Mutating a minibinder against a Planctomycetota GAF domain protein

The target is an NLP1-9 GAF domain-containing protein from Planctomycetota, possibly just one domain of it.

Target sequence: MDSAKMLSTMEGICNQHGWHLGVFYLLEDDRLNCAGQETCIKNPHLRAYQEECKKYKFKKGVGVPGRVWQNQNYEWVNNVQNLDVSEYPRAAPAKTMGIKASLGVPYKQDGNFMGVMEFFNINKVECDSAMVQDIMKKCGG

Starting binder: NAQARKYYESFLIVRAFRRQERREERGRELDEEEKREVDREVRAAMAAMKAARKALAKNPNFDVDVDLDQ

The two are predicted to dock like this:
Amino acid sequence: MDSAKMLSTMEGICNQHGWHLGVFYLLEDDRLNCAGQETCIKNPHLRAYQEECKKYKFKKGVGVPGRVWQNQNYEWVNNVQNLDVSEYPRAAPAKTMGIKASLGVPYKQDGNFMGVMEFFNINKVECDSAMVQDIMKKCGG
Amino acid sequence: NAQARKYYESFLIVRAFRRQERREERGRELDEEEKREVDREVRAAMAAMKAARKALAKNPNFDVDVDLDQ
């Protein structure tokens, strides 16, 4: 995977659409793993959430990254604090660090699924289909 | 060790966030007792995050790091 292109795409999306944090879950065999390059962090406290993300790997169908992988389609959550831990394993750190809105999208390079890009906001954000379509297109969809 | 340093860095970050949130709620600077109250809440929240990961680790459907040396 071209990691510089991936990071540039993530930063562009965060800047254009006002996301407070972006992370990438790389597909490694049967797990999605966040090895943790720093990304667009508009609220400095979200570095703590990025560090927590590195402690979680997702099987297909587990959590937002695992469901995005399984379905090969985006998942928008207006407020992850309304989800229980079975649906959102990172529930405790999300509550502690004020994460509310979440968008997961499949990320592809040259038609190959590489993993899941996730974007976070400390406010509730209603799903905006025009924004989602733009983000999906930029992520190779 | 590296895990202890990562914990302390996260504590400082979360503390700064929670203290700022509290200042905004009150519309003023916090006194020393209010700062201590926030710090207790942050330590409790961080302990809850660790406990949540330990609980998840008991279920093979979840793959999480457990910080055994704190």

None of these binders has been made or tested, so every structure and outcome below is computed rather than measured.

Step 1 mutates the binder with L56V in helix 2 and D67S in the tail loop, and the result underperforms in silico. Leucine rests against target V85 and P89, whereas the shorter valine hardly reaches them. S67 adds a backbone hydrogen bond with target K55, but the lost hydrophobic contact may matter more. The starting binder remains the parent sequence.

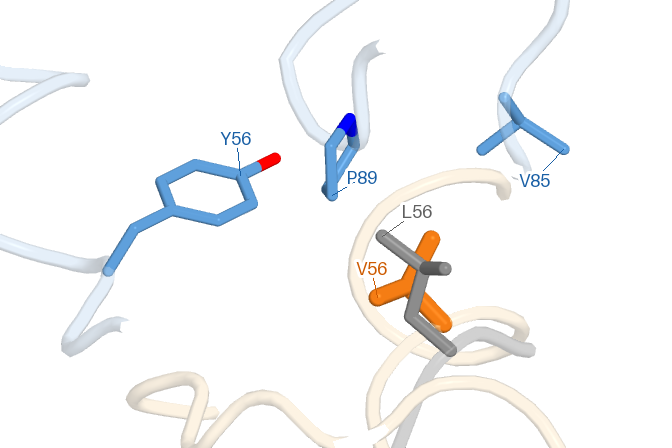
Binder L56V near target Y56, V85 and P89, with the old side chain gray, the new one orange and target residues blue. These views use one predicted model apiece and draw its polar contacts as dashes; the text counts only contacts that most of the models share.

Step 2 puts F17Y and R18W into helix 1, and predicted binding is stronger. Tyrosine keeps phenylalanine's contacts with target H45 and M97. Tryptophan, like arginine, hydrogen-bonds to the backbone of target T96, but it also lies against that residue. The added packing is a plausible cause, though neither mutation is tested alone. Both enter the parent sequence.

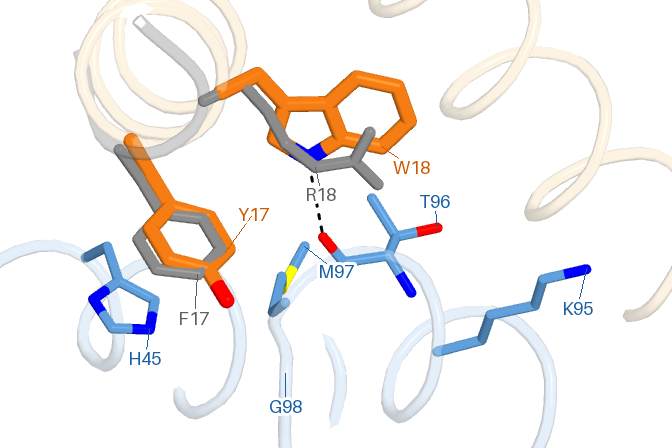
Binder F17Y and R18W with target H45, T96 and M97.

Step 3, V14A in helix 1 with Q70N at the C terminus, is computed to be unfavorable. Alanine still touches target M97, though with less nonpolar surface to offer than valine. Position 70 trades packing against target K55 for a backbone hydrogen bond. The contacts show no clear cause, and neither mutation is kept.

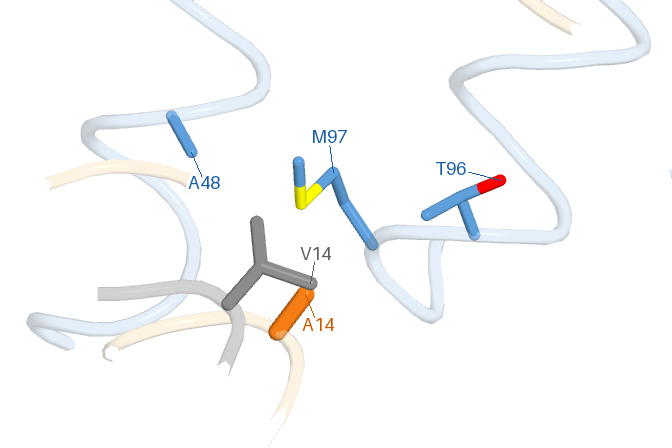
Binder V14A with target A48, T96 and M97.

Step 4 combines L56K and Q70T, giving a binder predicted to bind more weakly. Lysine reaches target Y56 and hydrogen-bonds to the backbone of target P89, but gives up V85. T70 hydrogen-bonds to target K55. As in step 1, the drop may reflect how well leucine fits the greasy V85/P89 patch, and the parent sequence stands.

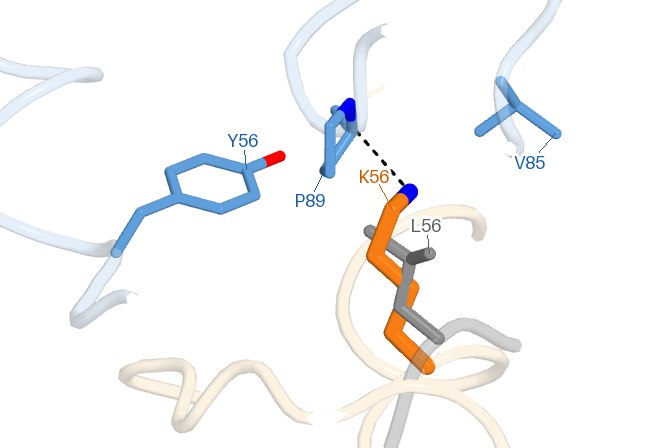
Binder L56K with target Y56, V85 and P89.

In step 5, Y17K and the loop mutation F62L leave predicted binding about the same. Lysine's long aliphatic stem can stand in for the ring against target H45 and M97. Binder L62 keeps target S86 but loses V85 and P89. Neither aromatic ring looks essential, but with no gain the pair is dropped.

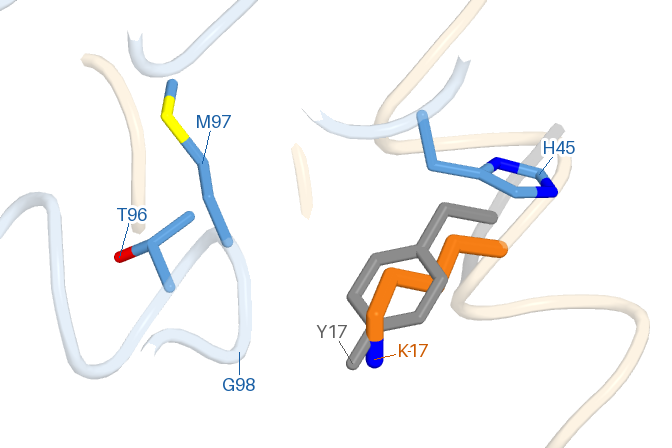
Binder Y17K with target H45, T96, M97 and G98.

Step 6 tries I13V and Y17Q in helix 1 and performs on par with the parent sequence in silico. Valine touches target H45 and A48 just as isoleucine does. Glutamine stays against H45 and replaces packing on target M97 with a hydrogen bond to its backbone, apparently an even trade. Neither is carried forward.

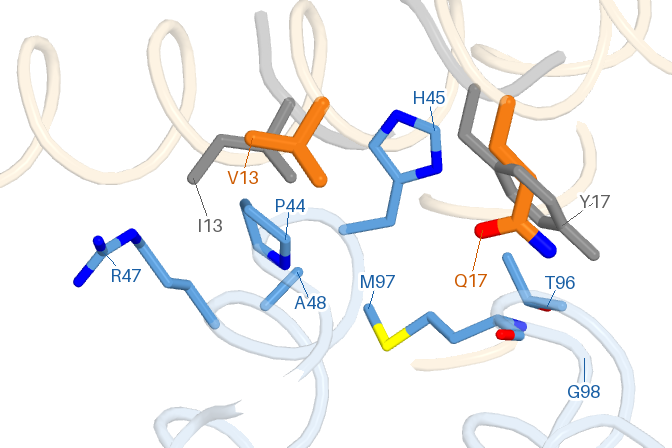
Binder Y17Q and I13V with target H45, A48 and M97.

Step 7, A48E in helix 2 plus Q70N, is computed to be neutral and is not kept. Binder position 48 has no lasting target contact as either residue, and N70 sits against target K55 as glutamine does. Since Q70N is tolerated here, V14A becomes the likelier cause of the drop in step 3.

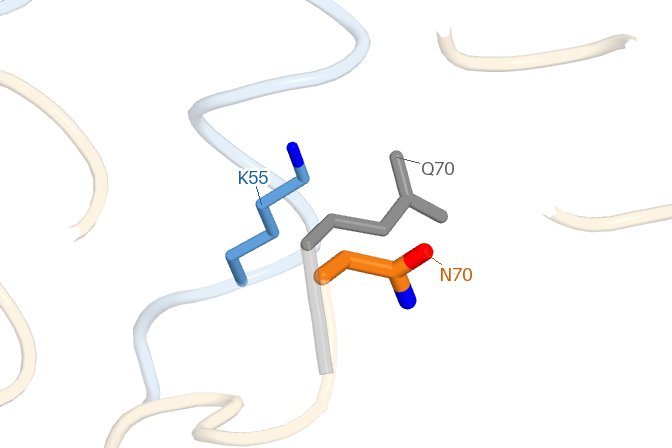
Binder Q70N beside target K55.

With Y17S and the loop mutation D63N, step 8 makes no real difference to predicted binding. Serine only grazes target H45 and loses M97. Uncharged asparagine stays against target K59 but without aspartate's salt bridge and backbone hydrogen bond. These contacts seem dispensable, and the parent sequence is unchanged.

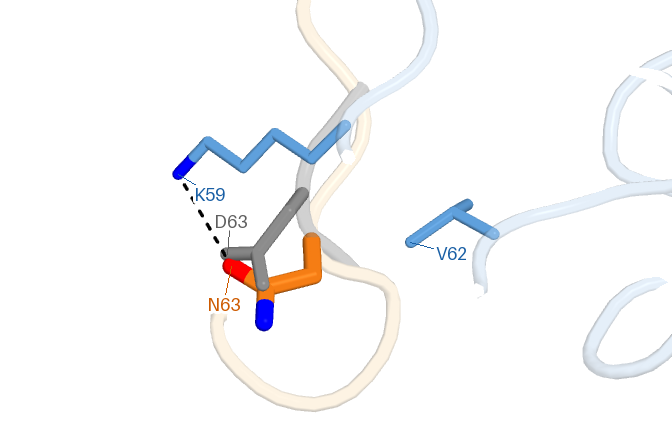
Binder D63N with target K59 and V62.

Step 9 introduces I13L in helix 1 and A52Q in helix 2, which together are predicted to stabilize the complex. Isoleucine touches target H45 and A48, while leucine spreads across P44, H45 and R47, and binder S10 now meets A48. Alanine at 52 scarcely reaches target A92, but the longer glutamine contacts V85 and A92 and hydrogen-bonds to the A92 backbone. Either improved fit could explain the gain, and both join the parent sequence.

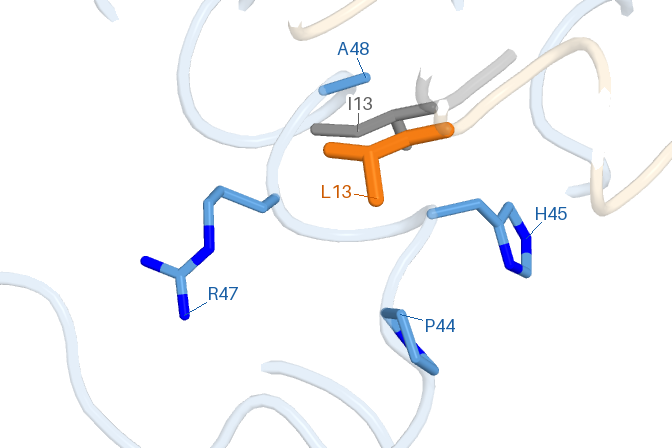
Binder I13L with target P44, H45, R47 and A48.

Step 10 pairs V14I with K58R in helix 2, and the design is predicted to bind about as tightly as before. Isoleucine extends valine's contact with target M97 to A48 and T96, while binder S10 loses A48, perhaps offsetting that. Binder position 58 makes no steady contact either way. The pair is set aside.

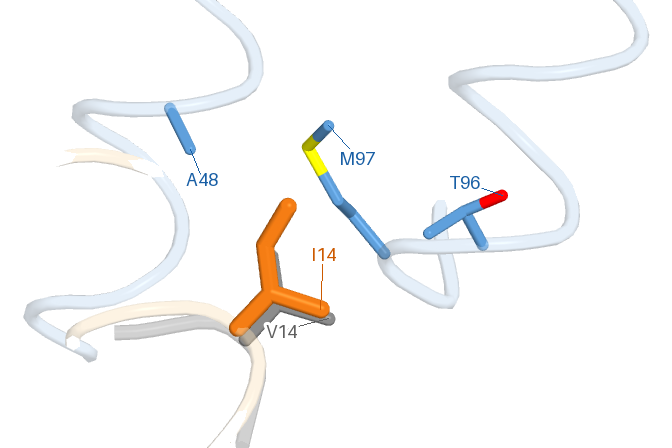
Binder V14I with target A48, T96 and M97.

Step 11 makes L13I and, in helix 2, M49R, and predicted binding is far weaker. Methionine nestles among target E52, A92, P93, T96 and M97. Arginine forms a salt bridge with E52 but loses T96 and M97, probably a poor bargain in a largely nonpolar site. I13 also lets go of target R47, and binder K6 loses its salt bridge to target E51, so the blame may be shared. Both mutations are discarded.

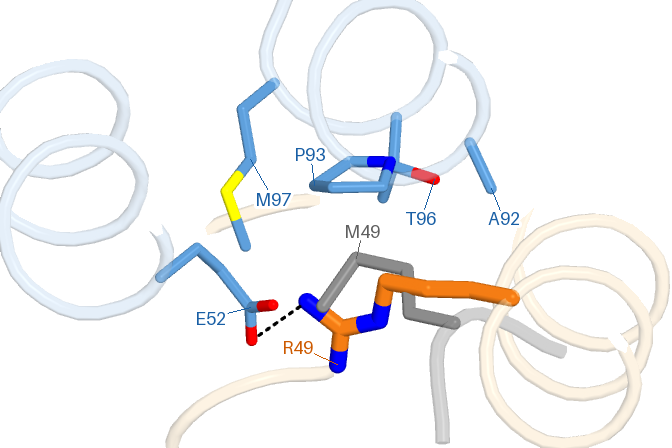
Binder M49R with target E52, A92, P93, T96 and M97.

In step 12, V14N and Y17V are predicted to destabilize the complex severely and are not retained. Polar asparagine only brushes target M97, which valine sits against. V17 keeps target H45 but loses M97 and G98, and the bridge from binder K6 to target E51 disappears. Position 17 has tolerated even serine, so I suspect N14, or the loss of both contacts with M97 at once.

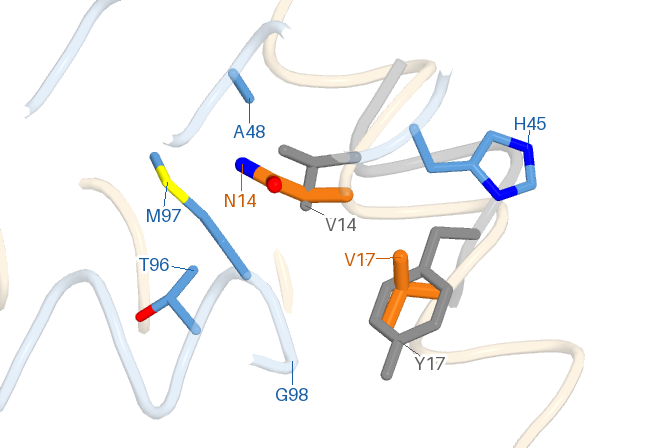
Binder Y17V and V14N with target H45, A48, T96 and M97.

Step 13, R53P in helix 2 with P60F in the following loop, underperforms by a wide margin in silico. Arginine forms a salt bridge with target E52 and lies along K55 and Y56. Proline keeps only Y56 and, lacking a backbone NH, probably strains the helix. F60 gains target V85 and S86 but loses a backbone hydrogen bond to K59. The parent sequence stays.

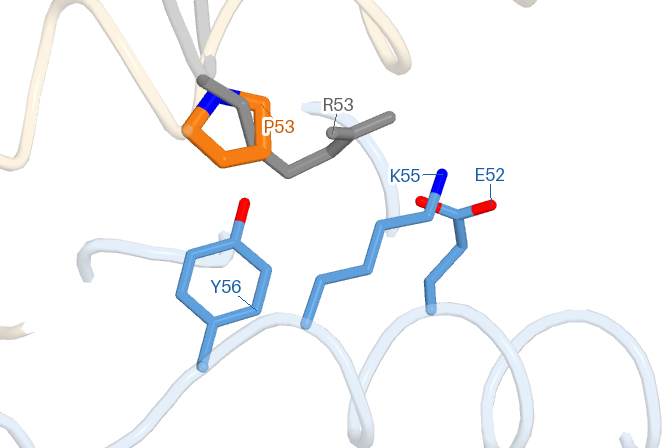
Binder R53P with target E52, K55 and Y56.

Step 14 brings Q3A in helix 1 and M49E, and the pair is computed to be unfavorable. Binder position 3 has no steady target contact before or after, which points to M49E. Glutamate hydrogen-bonds to target T96, but it loses M97 and puts a negative charge next to E52. Designs with either charge at 49 have now fared worse, and methionine stays, as does Q3.

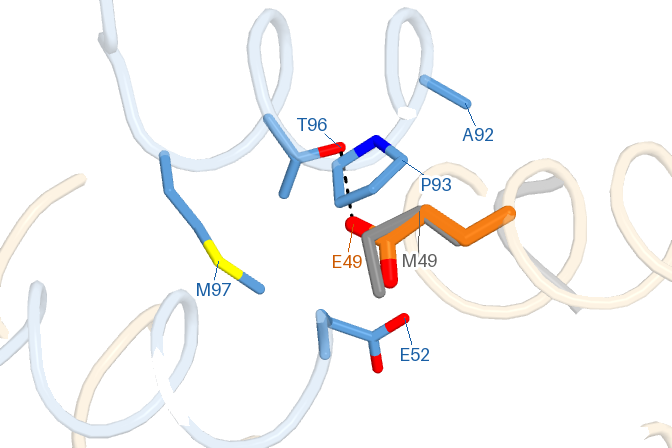
Binder M49E with target E52, A92, P93, T96 and M97.

For step 15, Y17H and the loop mutation N61K, predicted binding is essentially unchanged. Histidine holds target H45 while losing M97 and G98. K61 settles against target V62, which asparagine only skims. Position 17 again looks permissive, and neither mutation is adopted.

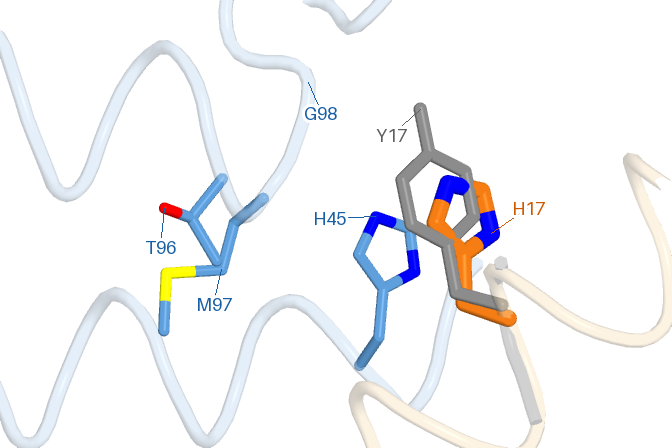
Binder Y17H with target H45, M97 and G98.

Step 16 tests L13Y and R53K, and this binder is predicted to bind much more weakly. Tyrosine touches the same target P44, H45 and R47 as leucine, and lysine keeps arginine's contacts, including the salt bridge to target E52. The one loss is the bridge from binder K6 to target E51. The bulky ring might displace helix 1, but the contacts do not really explain so large a drop. The parent sequence is retained.

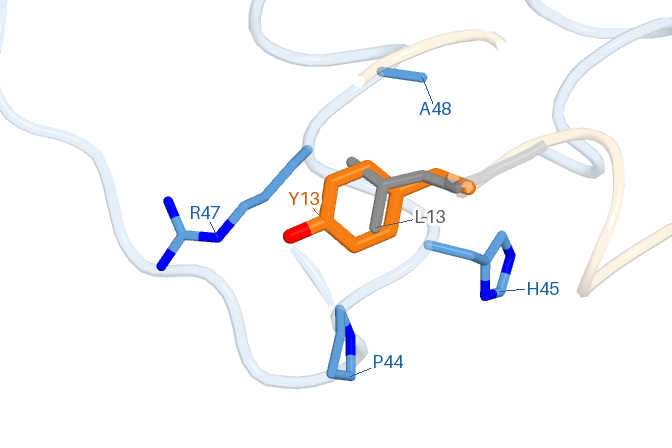
Binder L13Y with target P44, H45, R47 and A48.

Step 17, Q52F with D63Q, gives weaker predicted binding and is also left out. Phenylalanine still meets target V85 and A92 but cannot make glutamine's hydrogen bond, and binder L56 loses V85. In this parent sequence, D63 forms a salt bridge with target R31 and a backbone hydrogen bond with K57, and Q63 loses both. Either mutation could be responsible, although D63N was tolerated in an earlier background.

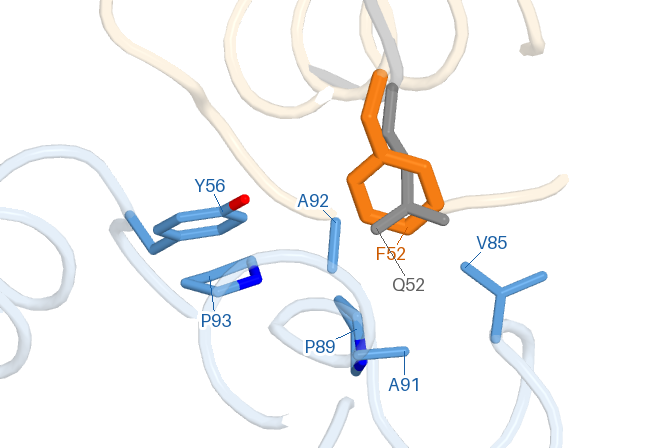
Binder Q52F with target V85, P89 and A92.

The best design overall is the one from step 9, carrying I13L, F17Y, R18W and A52Q. It far outperforms the starting binder in silico, and its interface is modelled with confidence.

Final binder: NAQARKYYESFLLVRAYWRQERREERGRELDEEEKREVDREVRAAMAAMKAQRKALAKNPNFDVDVDLDQ

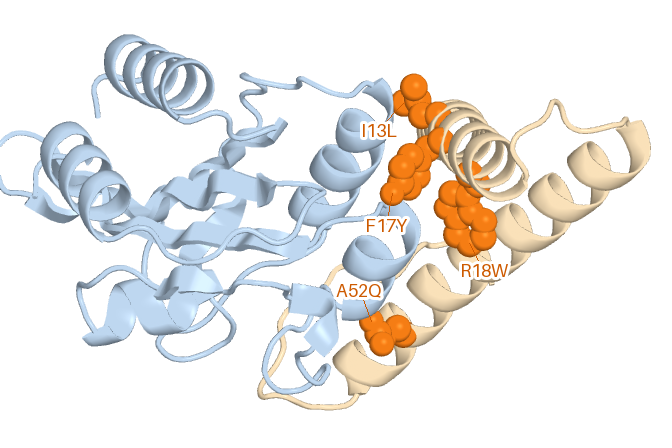
The whole final complex, with the target pale blue, the binder pale orange and side chains that differ from the start as orange spheres.

The predictions favor a binder that covers the target's nonpolar patches and places polar groups at their edges, bearing in mind that every mutation came with a partner. On helix 1, that means leucine at 13 against target P44, H45 and R47, valine or isoleucine at 14 against M97, and tryptophan at 18 against T96. Position 17 accepts aromatic and polar residues alike. On helix 2, the predictions favor methionine at 49 among target A92, P93, T96 and M97, glutamine at 52 bonding to the A92 backbone, arginine at 53 paired with E52, and leucine at 56 on V85 and P89. The binder's tail loop follows target K55 to K59 and seems more forgiving.

The mutations to avoid, going by the designs predicted to bind more weakly, are a charge at binder position 49, a smaller or polar residue at 14, valine or lysine at 56 and proline at 53, with aromatic rings at 13 and 52 also suspect. In these models, a new hydrogen bond or salt bridge does not reliably make up for lost hydrophobic contact.